The target is 3-deoxy-D-manno-octulosonate 8-phosphate phosphatase KdsC, from Paenibacillus.

Target sequence: MFIEKASKIKLVLMDVDGTLTDGMIIMDSNGNESKHFNVKDGMGITIAHKAGMATGIISARNSDIVIRRAAELNISYVKQGINCKKNVLFEIIHEAGFKLEEVAYIGDDINDISVSREVGLSFAVLDASEELKGVVDYVLTKNGGKGAVREAIEFILKNKL

Starting binder, a 63-residue minibinder: SSEELLARFDAVDAAEDDIDEAFELLHEIEDRYEAGSISGEQLNRALDKIVAFLPRYHAKQRQ

Predicted starting complex, target first:
């Protein structure tokens, strides 16, 4: 039951590329990179923190842009440049003292499947891979970078009894 | 107007029975903040209210 699962959530973990962003790689001729984040997602993370939930990022890529954004939003756990998201999940919950049933995960692609199978509540953005959508508890109605993370956070908050 | 929006939000907050409308109005408040017609202080008050609204709403629904 998704409502019961949502009520237990204390930590929201999320992917970056394709989840907090639309998945676009934006570079100029000097090798400078840009990322487009959605302000609604940022506000959702702020509301989650005010409501007593923690947040975190697990990303296969390594980007100073993500470090800067996470600092702006006071995201507690930032794990970048990782090969296995599942192993990092276990490191975070052991270190922080969470149970798997207290963790939500939001992702967009095949490398999110292993972590999504482990957490208490899993989400896929609307434009996620079909493989991930077949695994997660809830497929969101918004695309990555278009408010999907905000939608997931609101779902959790509305059902946190 | 922004004044009407904030007053509507306060009324929904006080009624404690429509969580969906509360979040819909918050989204409009955020949009007007981004447009410059609602201040950061007004936005922060709305954020604090929505967070305080949640436990009151859930307690009322359990009756």
């Amino acid at each position: 039951m998704f409502i019961e699962k949502a009520s237990k959530i204390k930590l929201v973990l999320m992917d970056v590329d394709g989840t907090l962003t639309d998945g676009m790689i934006i570079m100029d001729s000097n090798g400078n990179e840009s990322k487009h984040f959605n302000v609604k997602d940022g506000m959702g993370i702020t509301i989650a923190h005010k409501a007593g939930m923690a947040t975190g990022i697990i990303s296969a890529r390594n980007s100073d842009i993500v470090i800067r954004r996470a600092a702006e939003l006071n995201i507690s756990y930032v794990k970048q440049g990782i090969n296995c998201k599942k192993n990092v999940l276990f490191e975070i919950i052991h270190e922080a003292g969470f149970k798997l049933e207290e963790v939500a995960y939001i992702g967009d692609d095949i490398n999110d499947i292993s972590v999504s199978r482990e957490v208490g509540l899993s989400f896929a953005v609307l434009d996620a891979s079909e493989e991930l959508k077949g695994v997660v508890d809830y497929v969101l109605t918004k695309n990555g970078g278009k408010g999907a993370v905000r939608e997931a956070i609101e779902f959790i908050l509305k059902n946190k009894l | 107007s922004s004044e009407e929006l904030l007053a509507r939000f306060d009324a929904v907050d006080a009624a404690e029975d429509d969580i969906d409308e509360a979040f819909e109005l918050l989204h409009e408040i955020e949009d007007r903040y981004e447009a410059g017609s609602i201040s950061g202080e007004q936005l922060n008050r709305a954020l604090d209210k929505i967070v305080a609204f949640l436990p009151r709403y859930h307690a009322k629904q359990r009756q």

All structures and outcomes here are computed predictions, and none has been confirmed by experiment.

## Variant 1: F23K+E34W

Both edits fall in the binder's helix 2, where F23 rests against target E154 and K158, and E34 against target V39. Built into the starting design, the pair is predicted to loosen binding greatly.

No reliable binding mode emerges. Lysine may be repelled by target K158, or tryptophan may be too bulky beside V39, but the effects cannot be separated. Both edits are dropped.

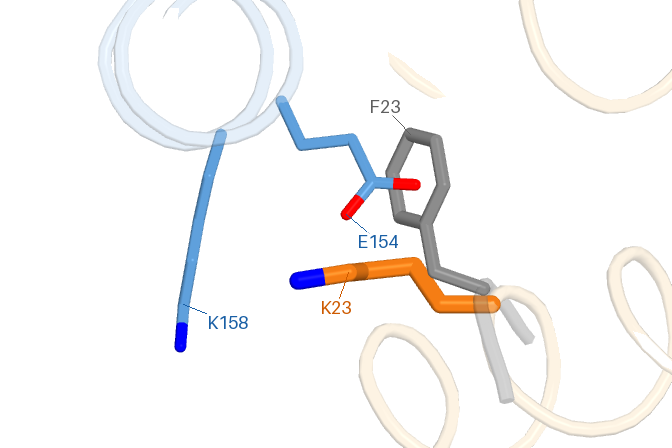
F23K beside target E154 and K158, with the old side chain in gray, the new one in orange and target residues in blue. Throughout, dashed lines are the polar contacts of just the one model drawn; the text goes by what most predictions agree on, which may be fewer bonds.

## Variant 2: E34L

This edit replaces only the binder's E34, a charged residue lying against the nonpolar target V39. Carrying E34L, the binder is predicted to be stronger than the starting design.

Leucine keeps the V39 contact and reaches target M43, which binder Y33 now touches too, although binder L47 loses it. Binder H27 also rearranges its hydrogen bonds. The likely lesson is that this hydrophobic patch is better covered by hydrocarbon than by a carboxylate, which is costly to strip of water. E34L is carried forward.

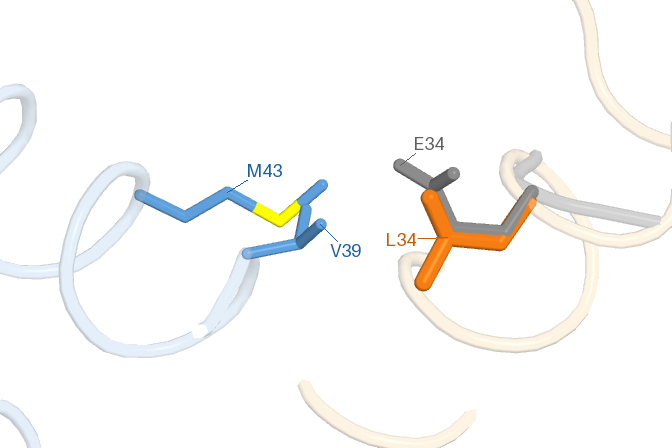
E34L with target V39 and M43.

## Variant 3: E30K+L34M

Binder E30 lies against target K40 and M43 and forms salt bridges with K40 and R150, while binder L34 covers target V39 and M43. The prediction for E30K+L34M is a major setback.

The complex can no longer be modelled with confidence. Placing a positive charge between target K40 and R150 is the natural suspect, though L34M may contribute. Neither edit is kept.

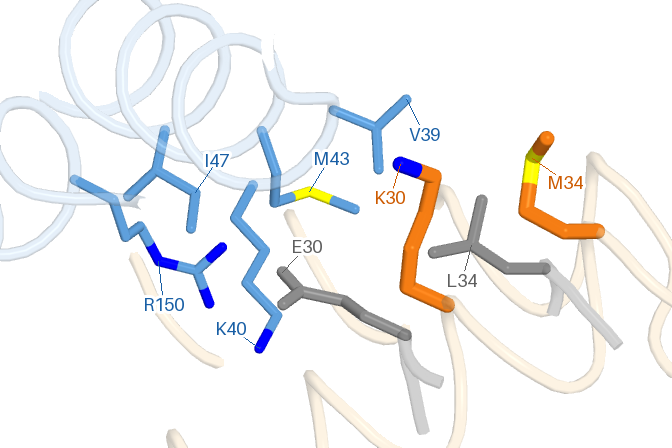
E30K+L34M among target V39, K40, M43, I47 and R150.

## Variant 4: D31S

The binder's D31, in helix 2, forms a salt bridge with target K40. Should D31S be adopted, the target is expected to be held more weakly.

Serine, short and uncharged, only grazes K40. Binder H27 also loses its hydrogen bond to that lysine, and binder F23 slips off target L157. K40 apparently benefits from a second acidic partner alongside binder E30, so D31 stays.

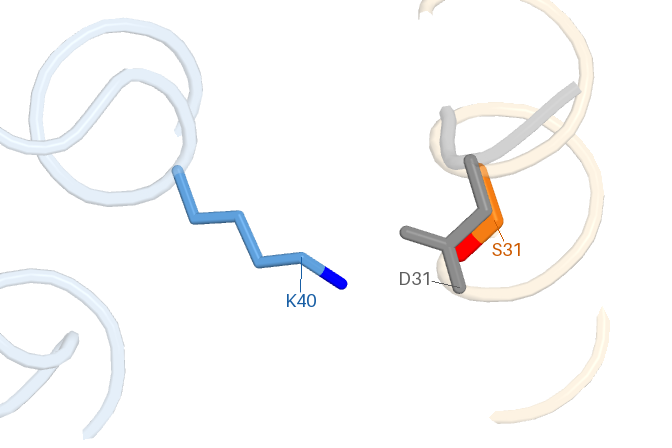
D31S next to target K40.

## Variant 5: E3Q

E3 sits in the binder's helix 1 and has no lasting contact with the target. Introduced into the best design so far, E3Q leaves predicted binding about the same.

Glutamine makes no lasting contact either, and the lost charge is presumably too remote to matter. The edit is not kept here.

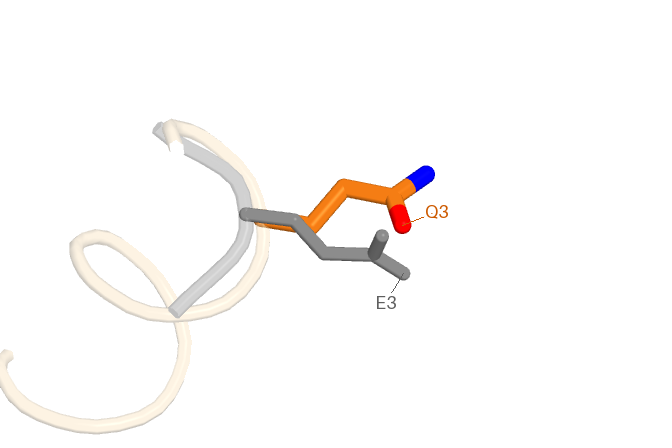
E3Q, with no target residue near enough to be drawn.

## Variant 6: L54N

L54, in the binder's helix 3, leans on target L157. With L54N, the binder is predicted to be far weaker than the best design so far.

Asparagine finds no stable partner, and the changes spread to helix 2, where binder H27 and E30 lose their polar bonds to target K40. The leucine pairing probably both buries nonpolar surface and helps seat the binder. L54 stays.

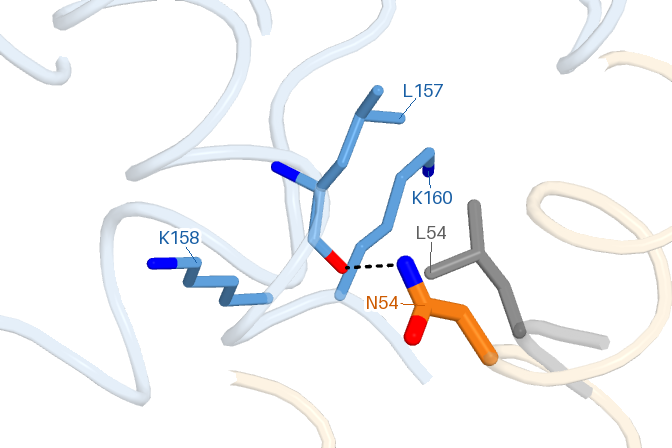
L54N near target L157, K158 and K160.

## Variant 7: E30M

This edit removes the charge of binder E30, which pairs with target K40 and R150 and also touches M43. In summary, E30M is a predicted setback.

Methionine lies against target M43 and R150 but cannot form salt bridges, and binder H27 loses its hydrogen bond to K40. Packing alone seems not to replace a negative charge here, which also fits the result with E30K+L34M. E30 stays.

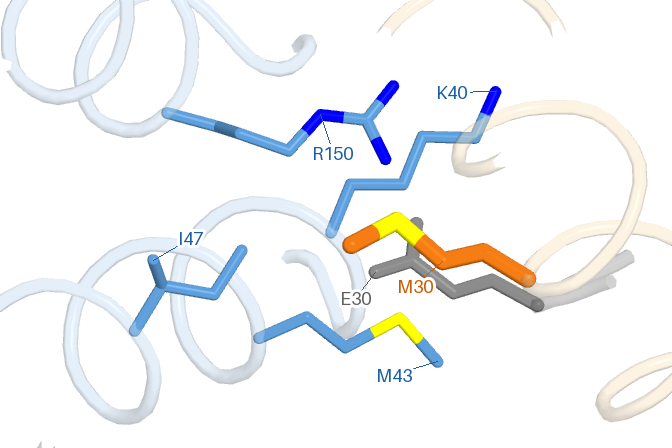
E30M among target K40, M43, I47 and R150.

## Variant 8: H27R

Binder H27, in helix 2, hydrogen-bonds to target K40 and E154 and rests against R150. If H27R is adopted, the modelled hold on the target weakens.

Arginine gains a salt bridge with target E154 but gives up the K40 and R150 contacts, and binder E30 loses its salt bridge to K40. A long cation probably suits this largely positive neighborhood less well than a compact, mostly neutral histidine. A new salt bridge need not be a net gain, and H27 stays.

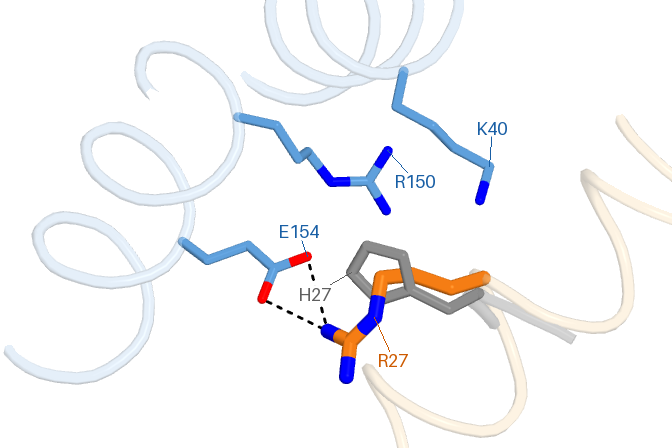
H27R with target K40, R150 and E154.

## Variant 9: I19Y

The binder's I19, in helix 2, lies against target K158. Engineered into the best design so far, I19Y sharply loosens predicted binding.

Tyrosine still touches K158 and adds hydrogen bonds to the backbone of target L157 and K158, while binder F23 loses contact with L157. The larger ring may disturb the seating of F23, but the contacts hardly explain so large a loss. I19 stays.

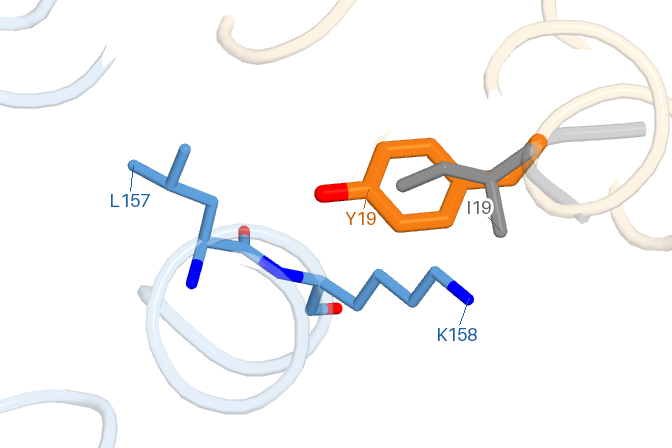
I19Y beside target L157 and K158.

## Variant 10: E3Q+L47F

Binder E3 lies away from the interface, while binder L47, in helix 3, touches the target's I47 and K50. Carrying both edits, the binder is expected to be stronger than the best design so far.

Phenylalanine keeps those contacts and extends to target M43 and T46, while Q3 stays clear of the target. Since E3Q alone was neutral, the gain most likely comes from the ring covering more of this largely nonpolar helix face. Both edits are carried forward.

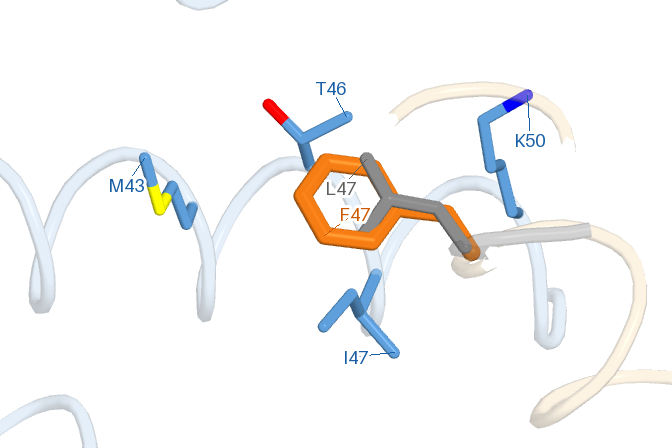
L47F with target M43, T46, I47 and K50.

## Variant 11: F23R+L34Y

Binder F23 rests on target E154, L157 and K158, and binder L34 on target V39 and M43. The computed verdict on F23R+L34Y is a severe setback.

No dependable complex is predicted. As in variant 1, a cation at position 23 comes together with a large aromatic at 34, so either or both could be responsible. Neither is kept.

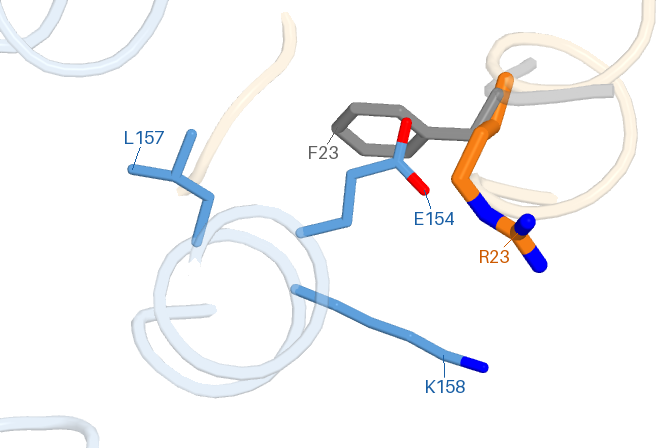
F23R near target E154, L157 and K158.

## Variant 12: E41A

E41, in the binder's helix 3, makes no persistent contact with the target. Should E41A be adopted, the target is predicted to be held about equally tightly.

Alanine is also out of contact, so there is probably little to gain or lose at the interface. The edit is not kept.

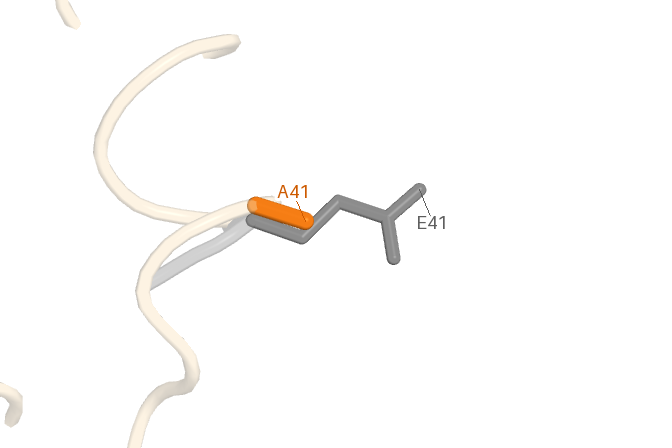
E41A, with no target residue within drawing range.

## Variant 13: L26Y

L26, in the binder's helix 2, only brushes target I47 and R150. Placed in the best design so far, L26Y is predicted to loosen binding greatly.

Tyrosine settles against target I47, but binder E30 loses its salt bridge with target K40 and comes close to the like-charged target E154. Binder N44 also loses a hydrogen bond to target K50. The ring probably acts as a wedge, so a light contact does not imply spare room. L26 stays.

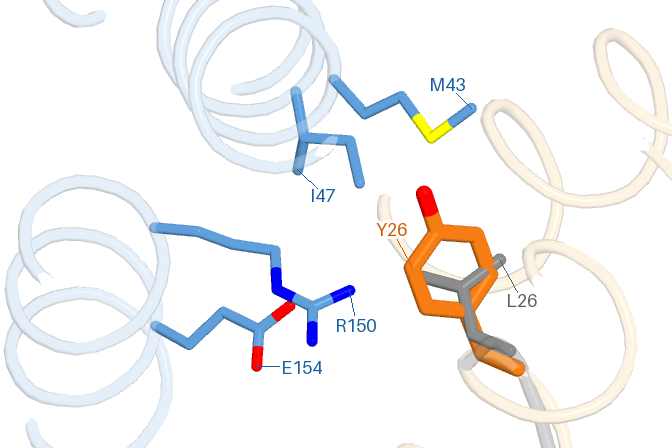
L26Y among target M43, I47, R150 and E154.

## Variant 14: D20Y+L26Y

Binder D20, in helix 2, forms a salt bridge with target K158, and binder L26 lightly touches target I47 and R150. With both as tyrosine, the binder is predicted to be much weaker than the best design so far.

The modelled placement becomes unreliable. D20Y removes an acidic partner for K158, but L26Y alone already causes a large loss, so the cost of D20Y is unknown. Both are dropped.

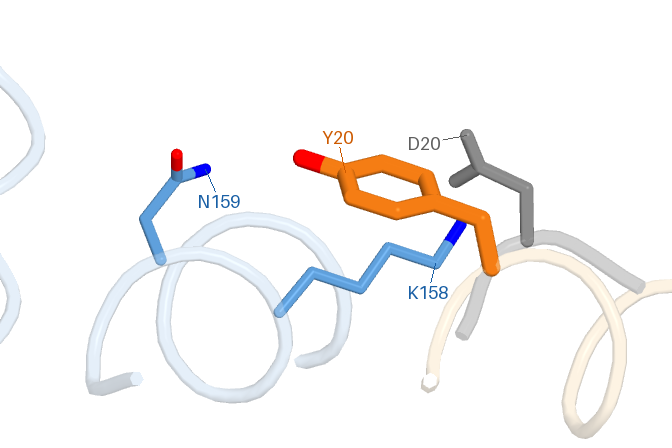
D20Y beside target K158 and N159.

## Variant 15: D13L

D13 belongs to the binder's helix 1 and has no sustained contact with the target. In summary, D13L is a predicted improvement.

Leucine remains out of contact too, and binder H27 merely loses some packing against target E154, so the contacts do not explain the gain. Leucine favors helices more than aspartate does and might steady the binder's fold, but that is conjecture. D13L is carried forward.

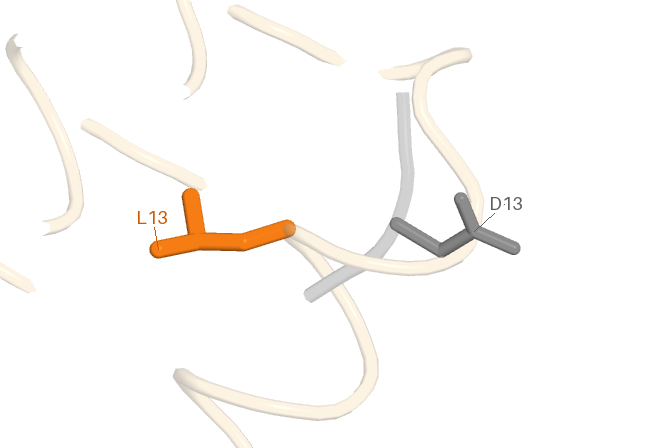
D13L, with no target residue close enough to appear.

## Variant 16: L34I

Binder L34 covers target V39 and M43. If L34I is adopted, the expected hold on the target is essentially unchanged.

Isoleucine covers the same residues, suggesting that this patch wants a medium-sized hydrophobic side chain and cares little about its branching. L34 stays.

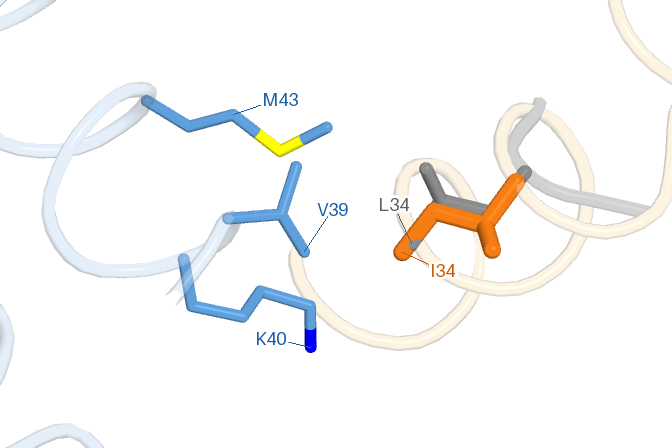
L34I with target V39, K40 and M43.

## Variant 17: F23L+F47Q

Binder F23 touches target E154, L157 and K158, and binder F47 spans target M43, T46, I47 and K50. Engineered into the best design so far, the pair loosens predicted binding.

L23 no longer reaches target L157, and Q47 loses target M43 and T46. Each edit shrinks the nonpolar footprint, which plausibly explains the loss, though their shares are unknown. Both phenylalanines stay.

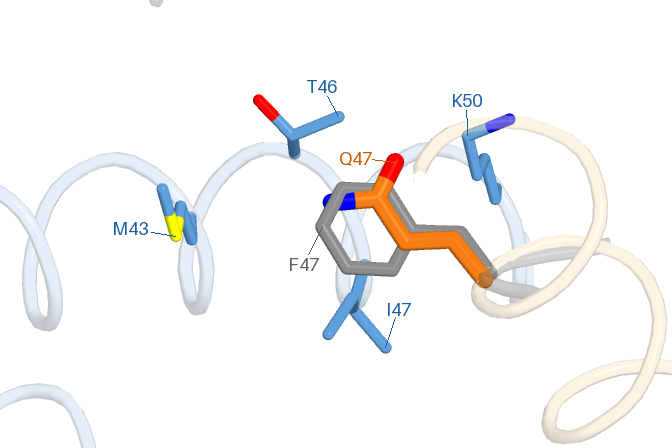
F47Q with target M43, T46, I47 and K50.

## Variant 18: E30R+R62I

Binder E30 pairs with target K40 and R150 and touches M43, while binder R62, late in helix 3, just grazes target L161. Carrying E30R+R62I, the binder is expected to be far weaker than the best design so far.

No trustworthy binding mode is found. R62I is not tested alone, but every variant lacking the acid at position 30 fares worse, making charge reversal the likelier cause. Both edits are dropped.

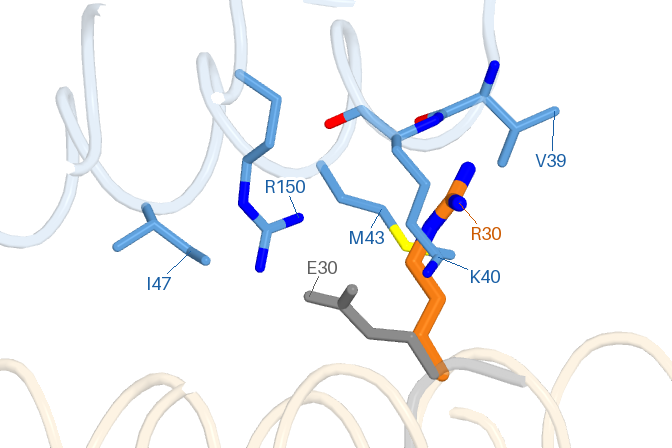
E30R, laid onto the earlier design's pose, among target V39, K40, M43, I47 and R150.

## Variant 19: H27Q+H58Y

Binder H27 hydrogen-bonds to target K40 and E154 and touches R150. Binder H58, in helix 3, hydrogen-bonds to the backbone of target L157 and K160 and nestles against K158 through L161. The prediction for H27Q+H58Y is a large setback.

The binder shifts on the target. Q27 now touches target V39 and M43, Y58 touches target L157 and K158, and neither keeps the original hydrogen bonds. Binder I19 and D20 also lose target K158. The histidines probably help fix the binder's position, though their roles cannot be separated here, and both stay.

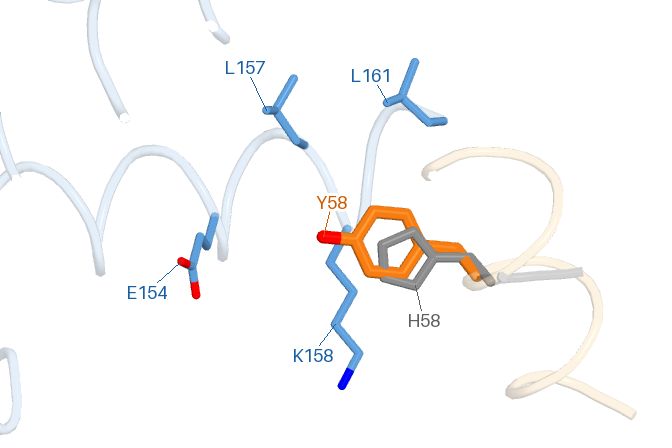
H58Y near target E154, L157, K158 and L161, with the old binder laid onto the new pose.

## The resulting design

The best design overall is variant 15, which carries E3Q+D13L+E34L+L47F and is predicted to bind far better than the start, with a confidently modelled interface.

Final sequence: SSQELLARFDAVLAAEDDIDEAFELLHEIEDRYLAGSISGEQLNRAFDKIVAFLPRYHAKQRQ

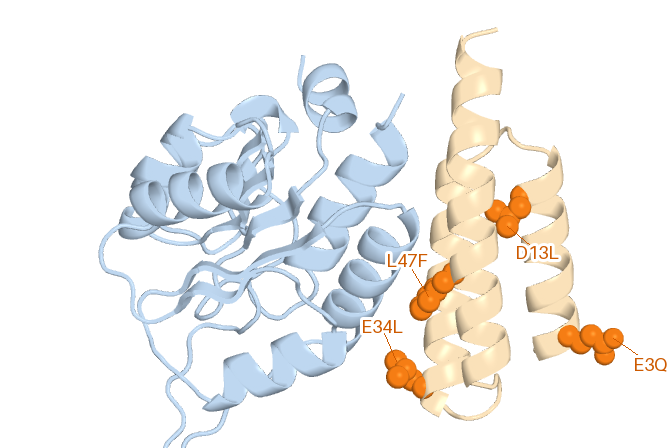
The whole final complex, with the target in pale blue, the binder in pale orange and side chains that differ from the start as orange spheres.

The predictions favor a binder whose helices 2 and 3 match both the target's nonpolar patches and its positive charges. Target V39, M43, T46 and I47 are best covered by leucine or isoleucine at binder position 34 and phenylalanine at 47. Target L157 is served by the hydrophobic binder L54 and, on less direct evidence, F23. Leucine at binder position 13 is also favored, for reasons the interface does not reveal.

Around target K40 and R150, the predictions favor acids at binder positions 30 and 31, with histidine at 27 linking K40 to E154. Binder D20 and D48 pair with target K158 and K50, and binder H58 holds the backbone around target L157 and K160, although none of these is tested alone.

The predictions argue against removing the charge at binder position 30 or 31, and against arginine at 27, asparagine at 54 and tyrosine at 19 or 26. Cations at 23 or 30 and large aromatics at 34 are suspect, but appear only in paired edits. Extra contact is favored where it leaves the charged network around target K40 intact.